# Fitting a nanobody to a helix and strand of YgiN

How does a binder grip a surface that offers so little side chain to hold? This site on the quinol monooxygenase YgiN, from Alphaproteobacteria, places an alanine-rich helix beside a strand bearing tryptophan, glutamate and leucine. A nanobody here has to deal with small methyl groups, bulky nonpolar groups and polar backbone all at once.

Target sequence: MPLTVIATLRARKGLEQSLFDALKALLPPTRAEAGCVIYDMHRSIEEPGTFKFFEIWESRTHWDAHMQTAHLTAFAARQAELAESWELFVGEKVEAP

Starting nanobody: QVQLQESGGGLVQAGGSLRLSCAASGSIDSIYIMGWYRQAPGKEREFVAAIFSNGIINYADSVKGRFTISRDNAKNTVYLQMNSLKPEDTAVYYCAVFNLGRSGKTYWGQGTQVTVSS

In silico complex, binder last:
């Protein structure tokens, strides 16, 4: 069952560019992972230093594996110093005729 | 709510060793990552070492081969064994915990001073 993930990360004051660079670096290796259907990064226009990811994964299992990859865990070690907060929405697409 | 208490800092001569401890309490069953960060005077806080709930460990390049992070899950405690200390390791060391797969923020300890004299 496909999984939708929407993640929001908010940079610590003064670290907006650093968080941007670290997040952008995740795009190529994440997009190469098994089961990654969509992995798009967006920069907030109204809140500089806020970034949002729109992700589609083939399954919850694929997303769980993503959370254990070398590139994601290396970023996570930096996340504590770069981001002041993050939010996750995890769901499934509602289809309609 | 998570509370963190660091201990084990102090004054040591270059080449010496220290072992830091960080005990986590409160609502910690969802803790995913525990780590150590440091801040020297006039510098930004920087990553030192982290250990993930699945056993993955990351080190900053500047401490690889000298520092070892470990965890006692029964006590919700993370340790940092610091060997071959150098004056540039002088900093306040902060314990941090956070999770990656859930909404959240980083919880920080109050810090413990490590001073390495030449």
């Amino acid at each position: 069952m496909p999984l939708t993930v929407i993640a929001t990360l908010r940079a610590r004051k003064g670290l907006e560019q650093s968080l941007f660079d670290a997040l952008k670096a995740l795009l190529p290796p994440t997009r190469a992972e098994a089961g990654c259907v969509i992995y798009d990064m967006h920069r907030s226009i109204e809140e500089p230093g806020t970034f949002k990811f729109f992700e589609i994964w083939e399954s919850r299992t694929h997303w769980d594996a993503h959370m254990q990859t070398a590139h994601l865990t290396a970023f996570a070690a930096r996340q504590a110093e770069l981001a002041e907060s993050w939010e996750l929405f995890v769901g499934e697409k509602v289809e309609a005729p | 709510q998570v509370q963190l208490q660091e201990s084990g800092g102090g004054l040591v001569q270059a080449g010496g060793s220290l072992r830091l401890s960080c005990a986590a309490s409160g609502s910690i069953d969802s803790i995913y990552i525990m780590g150590w960060y440091r801040q020297a005077p006039g510098k930004e806080r920087e990553f030192v070492a982290a250990i993930f709930s699945n056993g993955i460990i990351n080190y900053a390049d500047s401490v690889k081969g000298r520092f070892t992070i470990s965890r006692d899950n029964a006590k919700n405690t993370v340790y940092l064994q610091m060997n071959s200390l150098k004056p540039e390791d002088t900093a306040v060391y902060y314990c941090a915990v956070f999770n990656l797969g859930r909404s959240g923020k980083t919880y920080w300890g109050q810090g413990t001073q490590v001073t390495v004299s030449s």

All structures and effects described here are computed predictions about the interface, with nothing measured.

In the starting model, the binder's framework residues Tyr37, Phe47 and Trp108 cover the target helix around Ala77, Ala80 and Glu81. From its CDR2 loop, Phe52 and Ile56 meet target Thr73. Its CDR3 loop rests Phe98 and Leu100 against target Ala76 and hydrogen-bonds to the strand at target Trp86 and Leu88. Every variant is made by mutating the running best nanobody.

## The loops around the site

What happens when Phe52Leu and Gly104Asn enter together? The calculation strongly disfavors the pair. Phe52 originally lies against target Thr73 and Ala76, and Gly104 shares a backbone hydrogen bond with target Trp86. The variant cannot be placed reliably, so there are no new contacts to interpret, and neither mutation can be blamed separately.

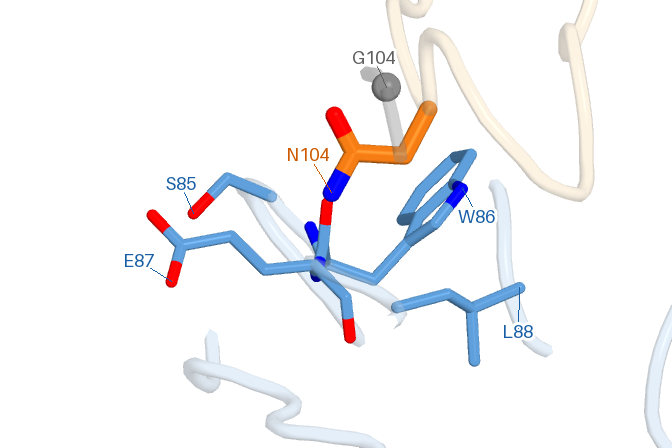
Gly104Asn is laid onto the earlier pose, with the old side chain gray, the new one orange, and target Ser85, Trp86, Glu87 and Leu88 blue. The close-ups each come from a single predicted structure, whose polar contacts are dashed; some don't hold up in repeat predictions, and the text doesn't count them.

Does Asn99Met, in CDR3, make a difference? Predicted affinity stays about level, and the starting design is kept. A backbone hydrogen bond to target Trp86 gives way to a glancing contact. New packing of binder Ile33 on target Ala76, and binder Phe98 on target Gln79, may compensate.

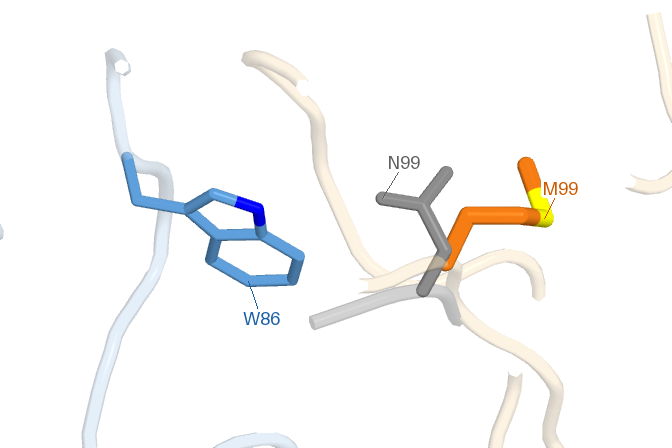
Asn99Met is shown beside target Trp86.

What about Tyr32Trp in CDR1 with Asn58His in CDR2? The modelled interface improves, and this variant becomes the running best. Tyr32 has no steady partner, whereas the larger Trp32 reaches target Met67. Asn58 only brushes target Thr73 and Ala74, while His58 packs against both and hydrogen-bonds to the threonine. An indole suits methionine, and an imidazole offers both a flat face and polar atoms, so either mutation could contribute.

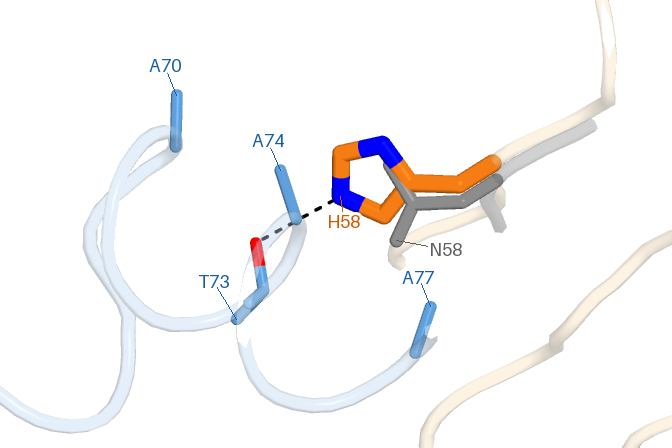
Asn58His is shown with target Ala70, Thr73, Ala74 and Ala77.

## Polar contacts at the rim

How does Thr106Asp fare in CDR3? Predicted affinity decreases sharply. Thr106 rests on target Ala80, while Asp106 forms a salt bridge with target Arg12 and lies against Trp86. Stripping water from a carboxylate beside that ring may cost more than the salt bridge repays.

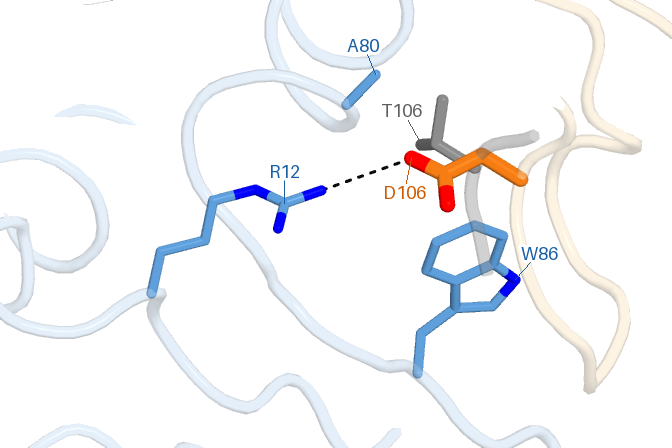
Thr106Asp appears with target Arg12, Ala80 and Trp86.

What follows from Asn54Ser in CDR2? The calculation is about indifferent, and the mutation is not kept. Both side chains hydrogen-bond to target Gln68, so the hydroxyl apparently does the amide's job.

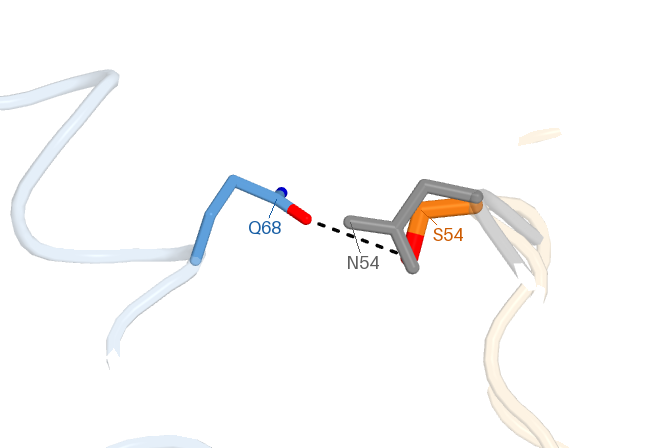
Asn54Ser is drawn beside target Gln68.

## CDR3 between helix and strand

What do Phe98Ile and Gly104Phe do together? The modelled interface deteriorates greatly. Phe98 packs against target Ala76, Ala80 and Trp86, but Ile98 only skims the helix. In a shifted pose, Phe104 reaches target Trp63 and Leu88, while binder positions 102 and 104 lose their backbone bonds to Trp86. The new packing seems too little to cover these losses.

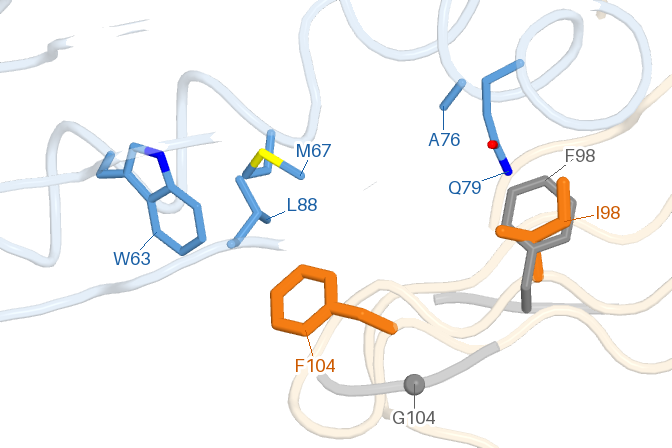
Gly104Phe and Phe98Ile appear with target Trp63, Met67, Ala76, Gln79 and Leu88, the old binder laid onto the new pose.

And if Gly104Phe comes with Asn54Ser? Predicted affinity decreases. Ser54 keeps the bond to target Gln68, and Phe104 lies on target Trp86 and Leu88. However, the same two backbone bonds vanish, and binder Phe98 and Leu100 leave target Ala76. Since Asn54Ser alone is neutral, the phenylalanine is the likelier cause.

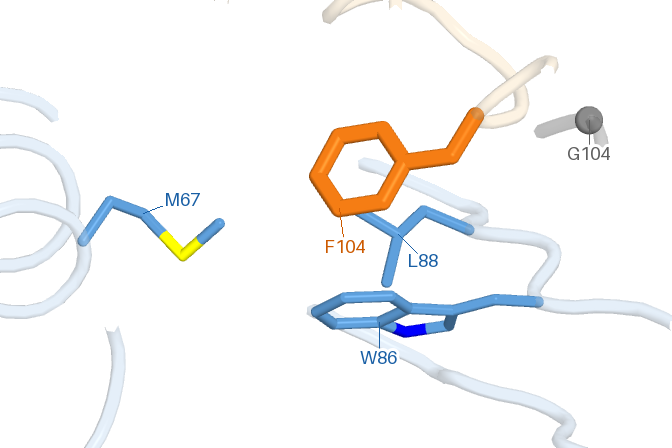
Gly104Phe is shown with target Met67, Trp86 and Leu88.

Does Thr106Ser, the removal of one methyl group, matter? The modelled interface is about as good as before, and the running best stands. Ser106 still touches target Ala80 and adds a hydrogen bond to Arg12. Set beside the aspartate result, this suggests that the position is more comfortable uncharged.

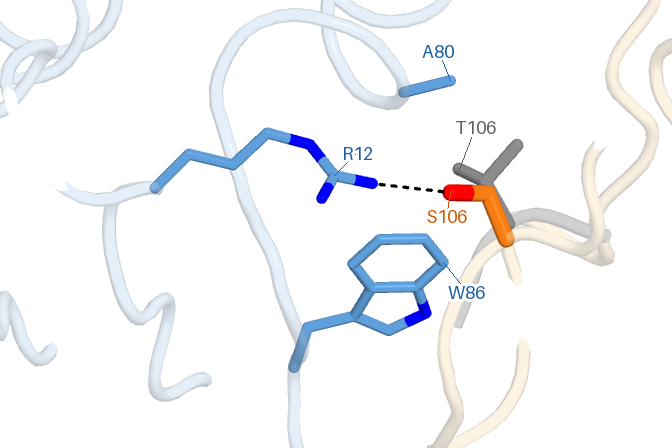
Thr106Ser appears with target Arg12, Ala80 and Trp86.

What comes of combining Phe52Leu, Phe98Ile, Leu100Ile and Gly104Tyr? The set is heavily disfavored by the calculation. Leu52 holds target Thr73 but loses Ala76, and both isoleucines merely graze the target where their predecessors pack against Ala76 and Trp86. The pose shifts, with Tyr104 on target Trp63 and Leu88. Thinner coverage of the helix is a plausible cause, though no single mutation is isolated.

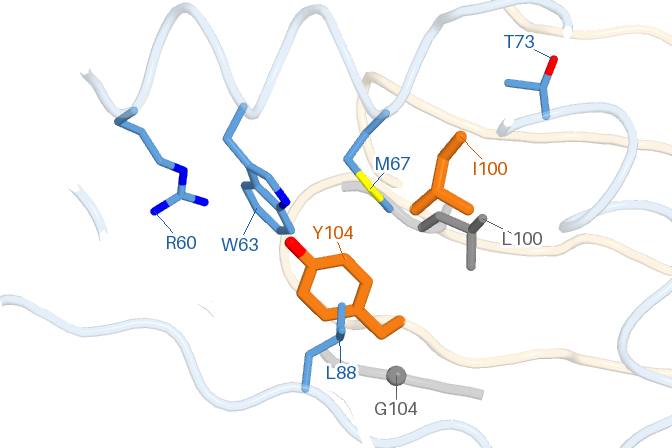
Leu100Ile and Gly104Tyr appear with target Arg60, Trp63, Met67, Thr73 and Leu88, the old binder laid onto the new pose.

How is an amide received, as in Thr106Asn? Predicted affinity hardly moves, so threonine stays. Asn106 retains target Ala80, adds packing on Trp86, and hydrogen-bonds to Gln79 and the Ala83 backbone. These bonds may do little more than replace those the same groups would make with water.

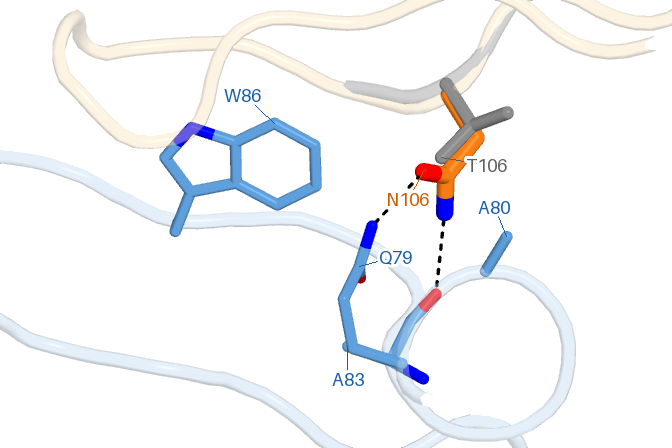
Thr106Asn is drawn with target Gln79, Ala80, Ala83 and Trp86.

What does Lys105Arg do next door? The calculation has no real preference, and lysine remains. Both cations make only faint contact around target Glu84 and Trp86, which probably explains why they are interchangeable.

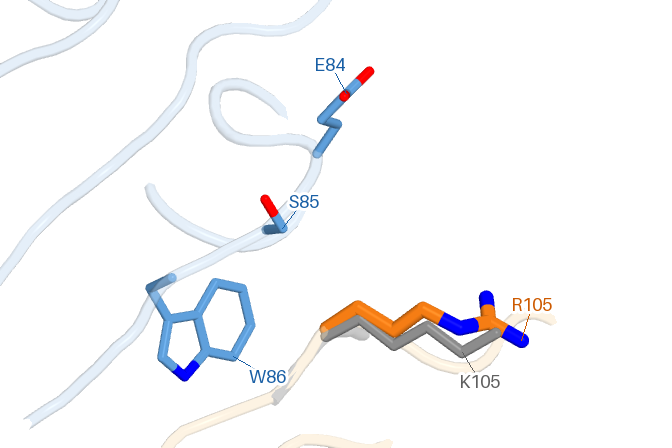
Lys105Arg is shown with target Glu84, Ser85 and Trp86.

What if arginine enters through Leu100Arg? The modelled interface deteriorates. In the running best, Leu100 nestles against target Ala76, Gln79 and Trp86, and Arg100 trades this for a salt bridge with target Asp64. Binder Arg102 and Ser103 also lose their hydrogen bonds to the strand. The ion pair appears to be worth less than what it displaces.

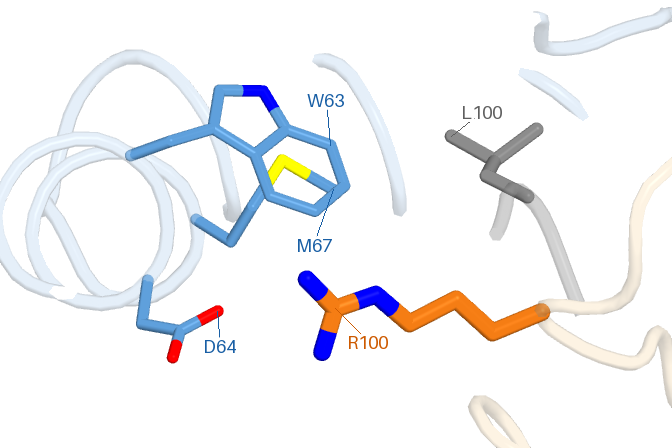
Leu100Arg appears with target Trp63, Asp64 and Met67, the old binder laid onto the new pose.

How does Gly104Phe behave alongside Lys105Arg? This pair is disfavored by the calculation. Phe104 finds target Leu88, and Arg105 has no lasting contact. Once more, two backbone bonds to target Trp86 and the CDR3 packing on target Ala76 are lost. Because Lys105Arg alone changes little, suspicion falls on position 104.

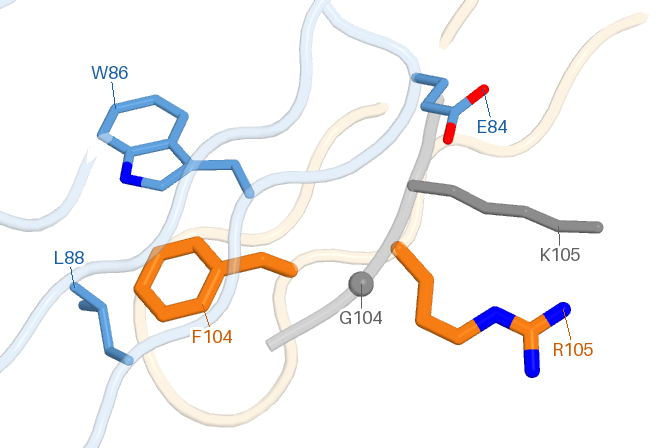
Gly104Phe and Lys105Arg are drawn with target Glu84, Trp86 and Leu88.

## CDR3 and its neighboring loops

What happens when Gly104Phe is paired with Ile33Leu in CDR1? Predicted affinity is about unchanged, and the running best stays. Ile33 scarcely reaches target Ala76, whereas Leu33 packs against it, as does binder Trp32 in the shifted pose. Phe104 gives up the backbone bond and spreads over target Trp86, Glu87 and Leu88. CDR1 seems to take over the helix contact that CDR3 surrenders, offsetting the cost of the ring.

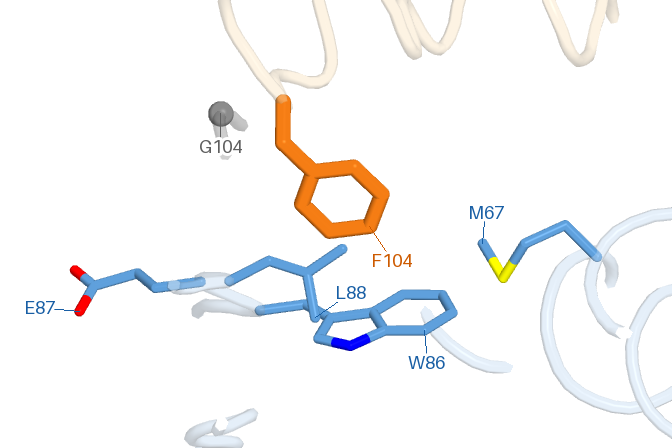
Gly104Phe appears with target Met67, Trp86, Glu87 and Leu88, the old binder laid onto the new pose.

Where does the more polar set of Ile56Gln, Phe98Tyr, Gly104Thr and Lys105Arg lead? Predicted affinity decreases. Gln56 adds hydrogen bonds to target Gln68 and Thr73, Tyr98 adds them to the backbone of target Ala76 and Ala77, and Arg105 remains peripheral. Thr104 touches target Trp86, but binder positions 102, 103 and 104 all lose their bonds to the strand. Those losses may outweigh the polar gains along the helices.

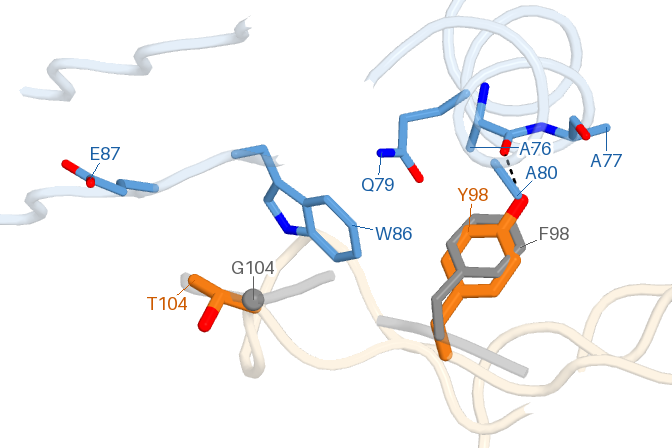
Phe98Tyr and Gly104Thr are shown with target Ala76, Ala77, Gln79, Ala80, Trp86 and Glu87.

What is the effect of Lys105Gly? The calculation disfavors it strongly. Lys105 hardly meets target Glu84 and Trp86, yet with glycine no dependable pose emerges. The contacts do not explain this, although glycine might loosen the loop by freeing its backbone.

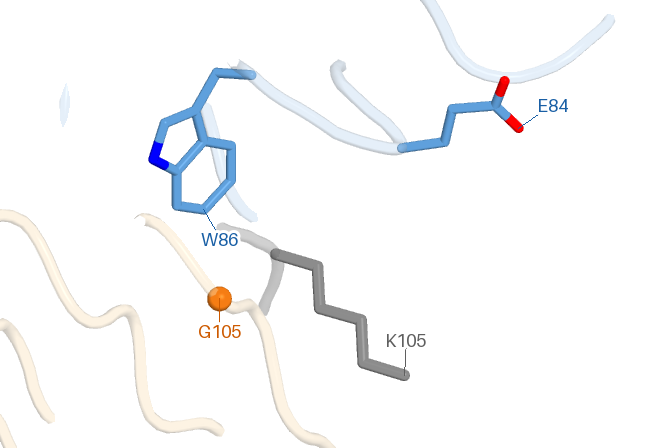
Lys105Gly is laid onto the earlier pose beside target Glu84 and Trp86.

How about His58Ile with Ser103Arg? Predicted affinity drops steeply. His58 hydrogen-bonds to target Thr73, while Ser103 sits against target Glu87 and bonds to the Leu88 backbone. The variant's pose is too uncertain to read. Replacing two well-placed polar groups could be responsible, but their shares cannot be separated.

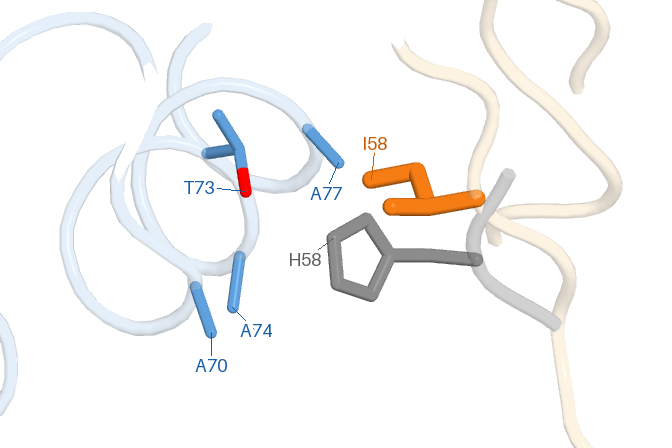
His58Ile is drawn with target Ala70, Thr73, Ala74 and Ala77.

What do Ile33Leu, Asn54Ser, Gly104Phe and Thr106Ser give in combination? The calculation favors this variant, and all four mutations pass into the running best. The pose shifts, with Leu33 on target Ala76 and Phe104 on target Trp86 and Leu88. Ser54 now packs against target Gln68 as well as bonding to it, while Ser106 leaves target Ala80. Binder Trp32 gains target Ala76, Trp86 and a bond to the Met67 backbone, and binder Arg45 is no longer near the like charge of target Arg12.

Only the two serines distinguish this variant from the neutral pairing of Ile33Leu and Gly104Phe. Each is neutral alone, so one or both may help specifically in the shifted arrangement.

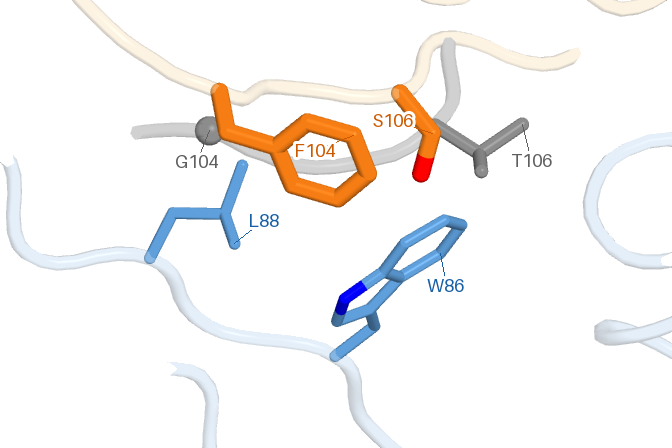
Gly104Phe and Thr106Ser appear with target Trp86 and Leu88, the old binder laid onto the new pose.

How does Phe98Ile fare on this background? The modelled interface improves, and the mutation is carried forward. Phe98 has by now lost its original packing and only grazes target Gln79, as does Ile98. Elsewhere, binder Ala50 gains contact with target Ala77. The local contacts explain little, but a smaller side chain may let the helix settle closer.

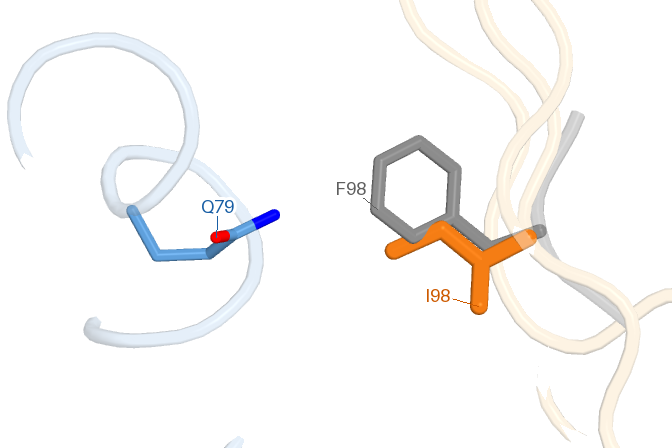
Phe98Ile is shown beside target Gln79.

## The whole interface

The overall best design carries Tyr32Trp, Ile33Leu, Asn54Ser, Asn58His, Phe98Ile, Gly104Phe and Thr106Ser, and the calculation favors it over the start by a wide margin.

Final nanobody: QVQLQESGGGLVQAGGSLRLSCAASGSIDSIWLMGWYRQAPGKEREFVAAIFSSGIIHYADSVKGRFTISRDNAKNTVYLQMNSLKPEDTAVYYCAVINLGRSFKSYWGQGTQVTVSS

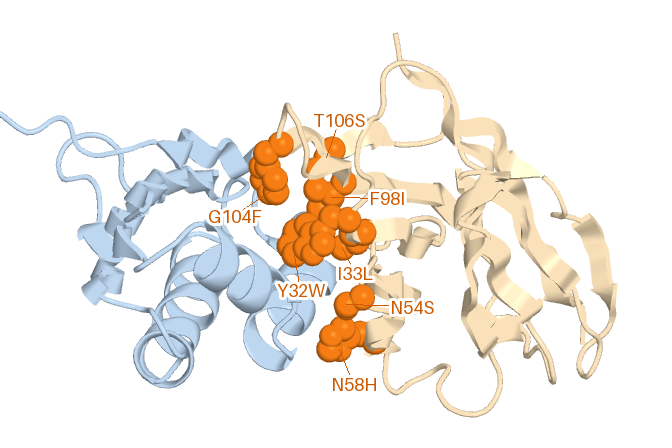
The final complex has the target in pale blue, the binder in pale orange, and the side chains that differ from the start as orange spheres.

So what does this target want? The predictions favor broad, mostly nonpolar coverage of its helices, with binder Trp32 on target Met67, binder Leu33 and Phe52 on target Ala76, and binder Phe47 and Trp108 on target Ala77 and Ala80 respectively. Around that surface they favor hydrogen-bonding side chains: binder Ser53 and Ser54 for target Gln68, binder His58 for target Thr73, and binder Tyr37 for the backbone of target Ala77.

At the strand, the predictions allow two arrangements. One uses binder Gly104 and backbone hydrogen bonds, with Phe98 on the helix. The preferred one lays binder Phe104 across target Trp86 to Leu88, with leucine at 33, serines at 54 and 106, and isoleucine at 98.

The calculations argue against enlarging binder position 104 without Leu33, placing aspartate at 106 or arginine at 100 even when a salt bridge results, and putting glycine at 105. Variants that lose Phe52, or His58 and Ser103, are also disfavored, though that evidence comes only from combined mutations.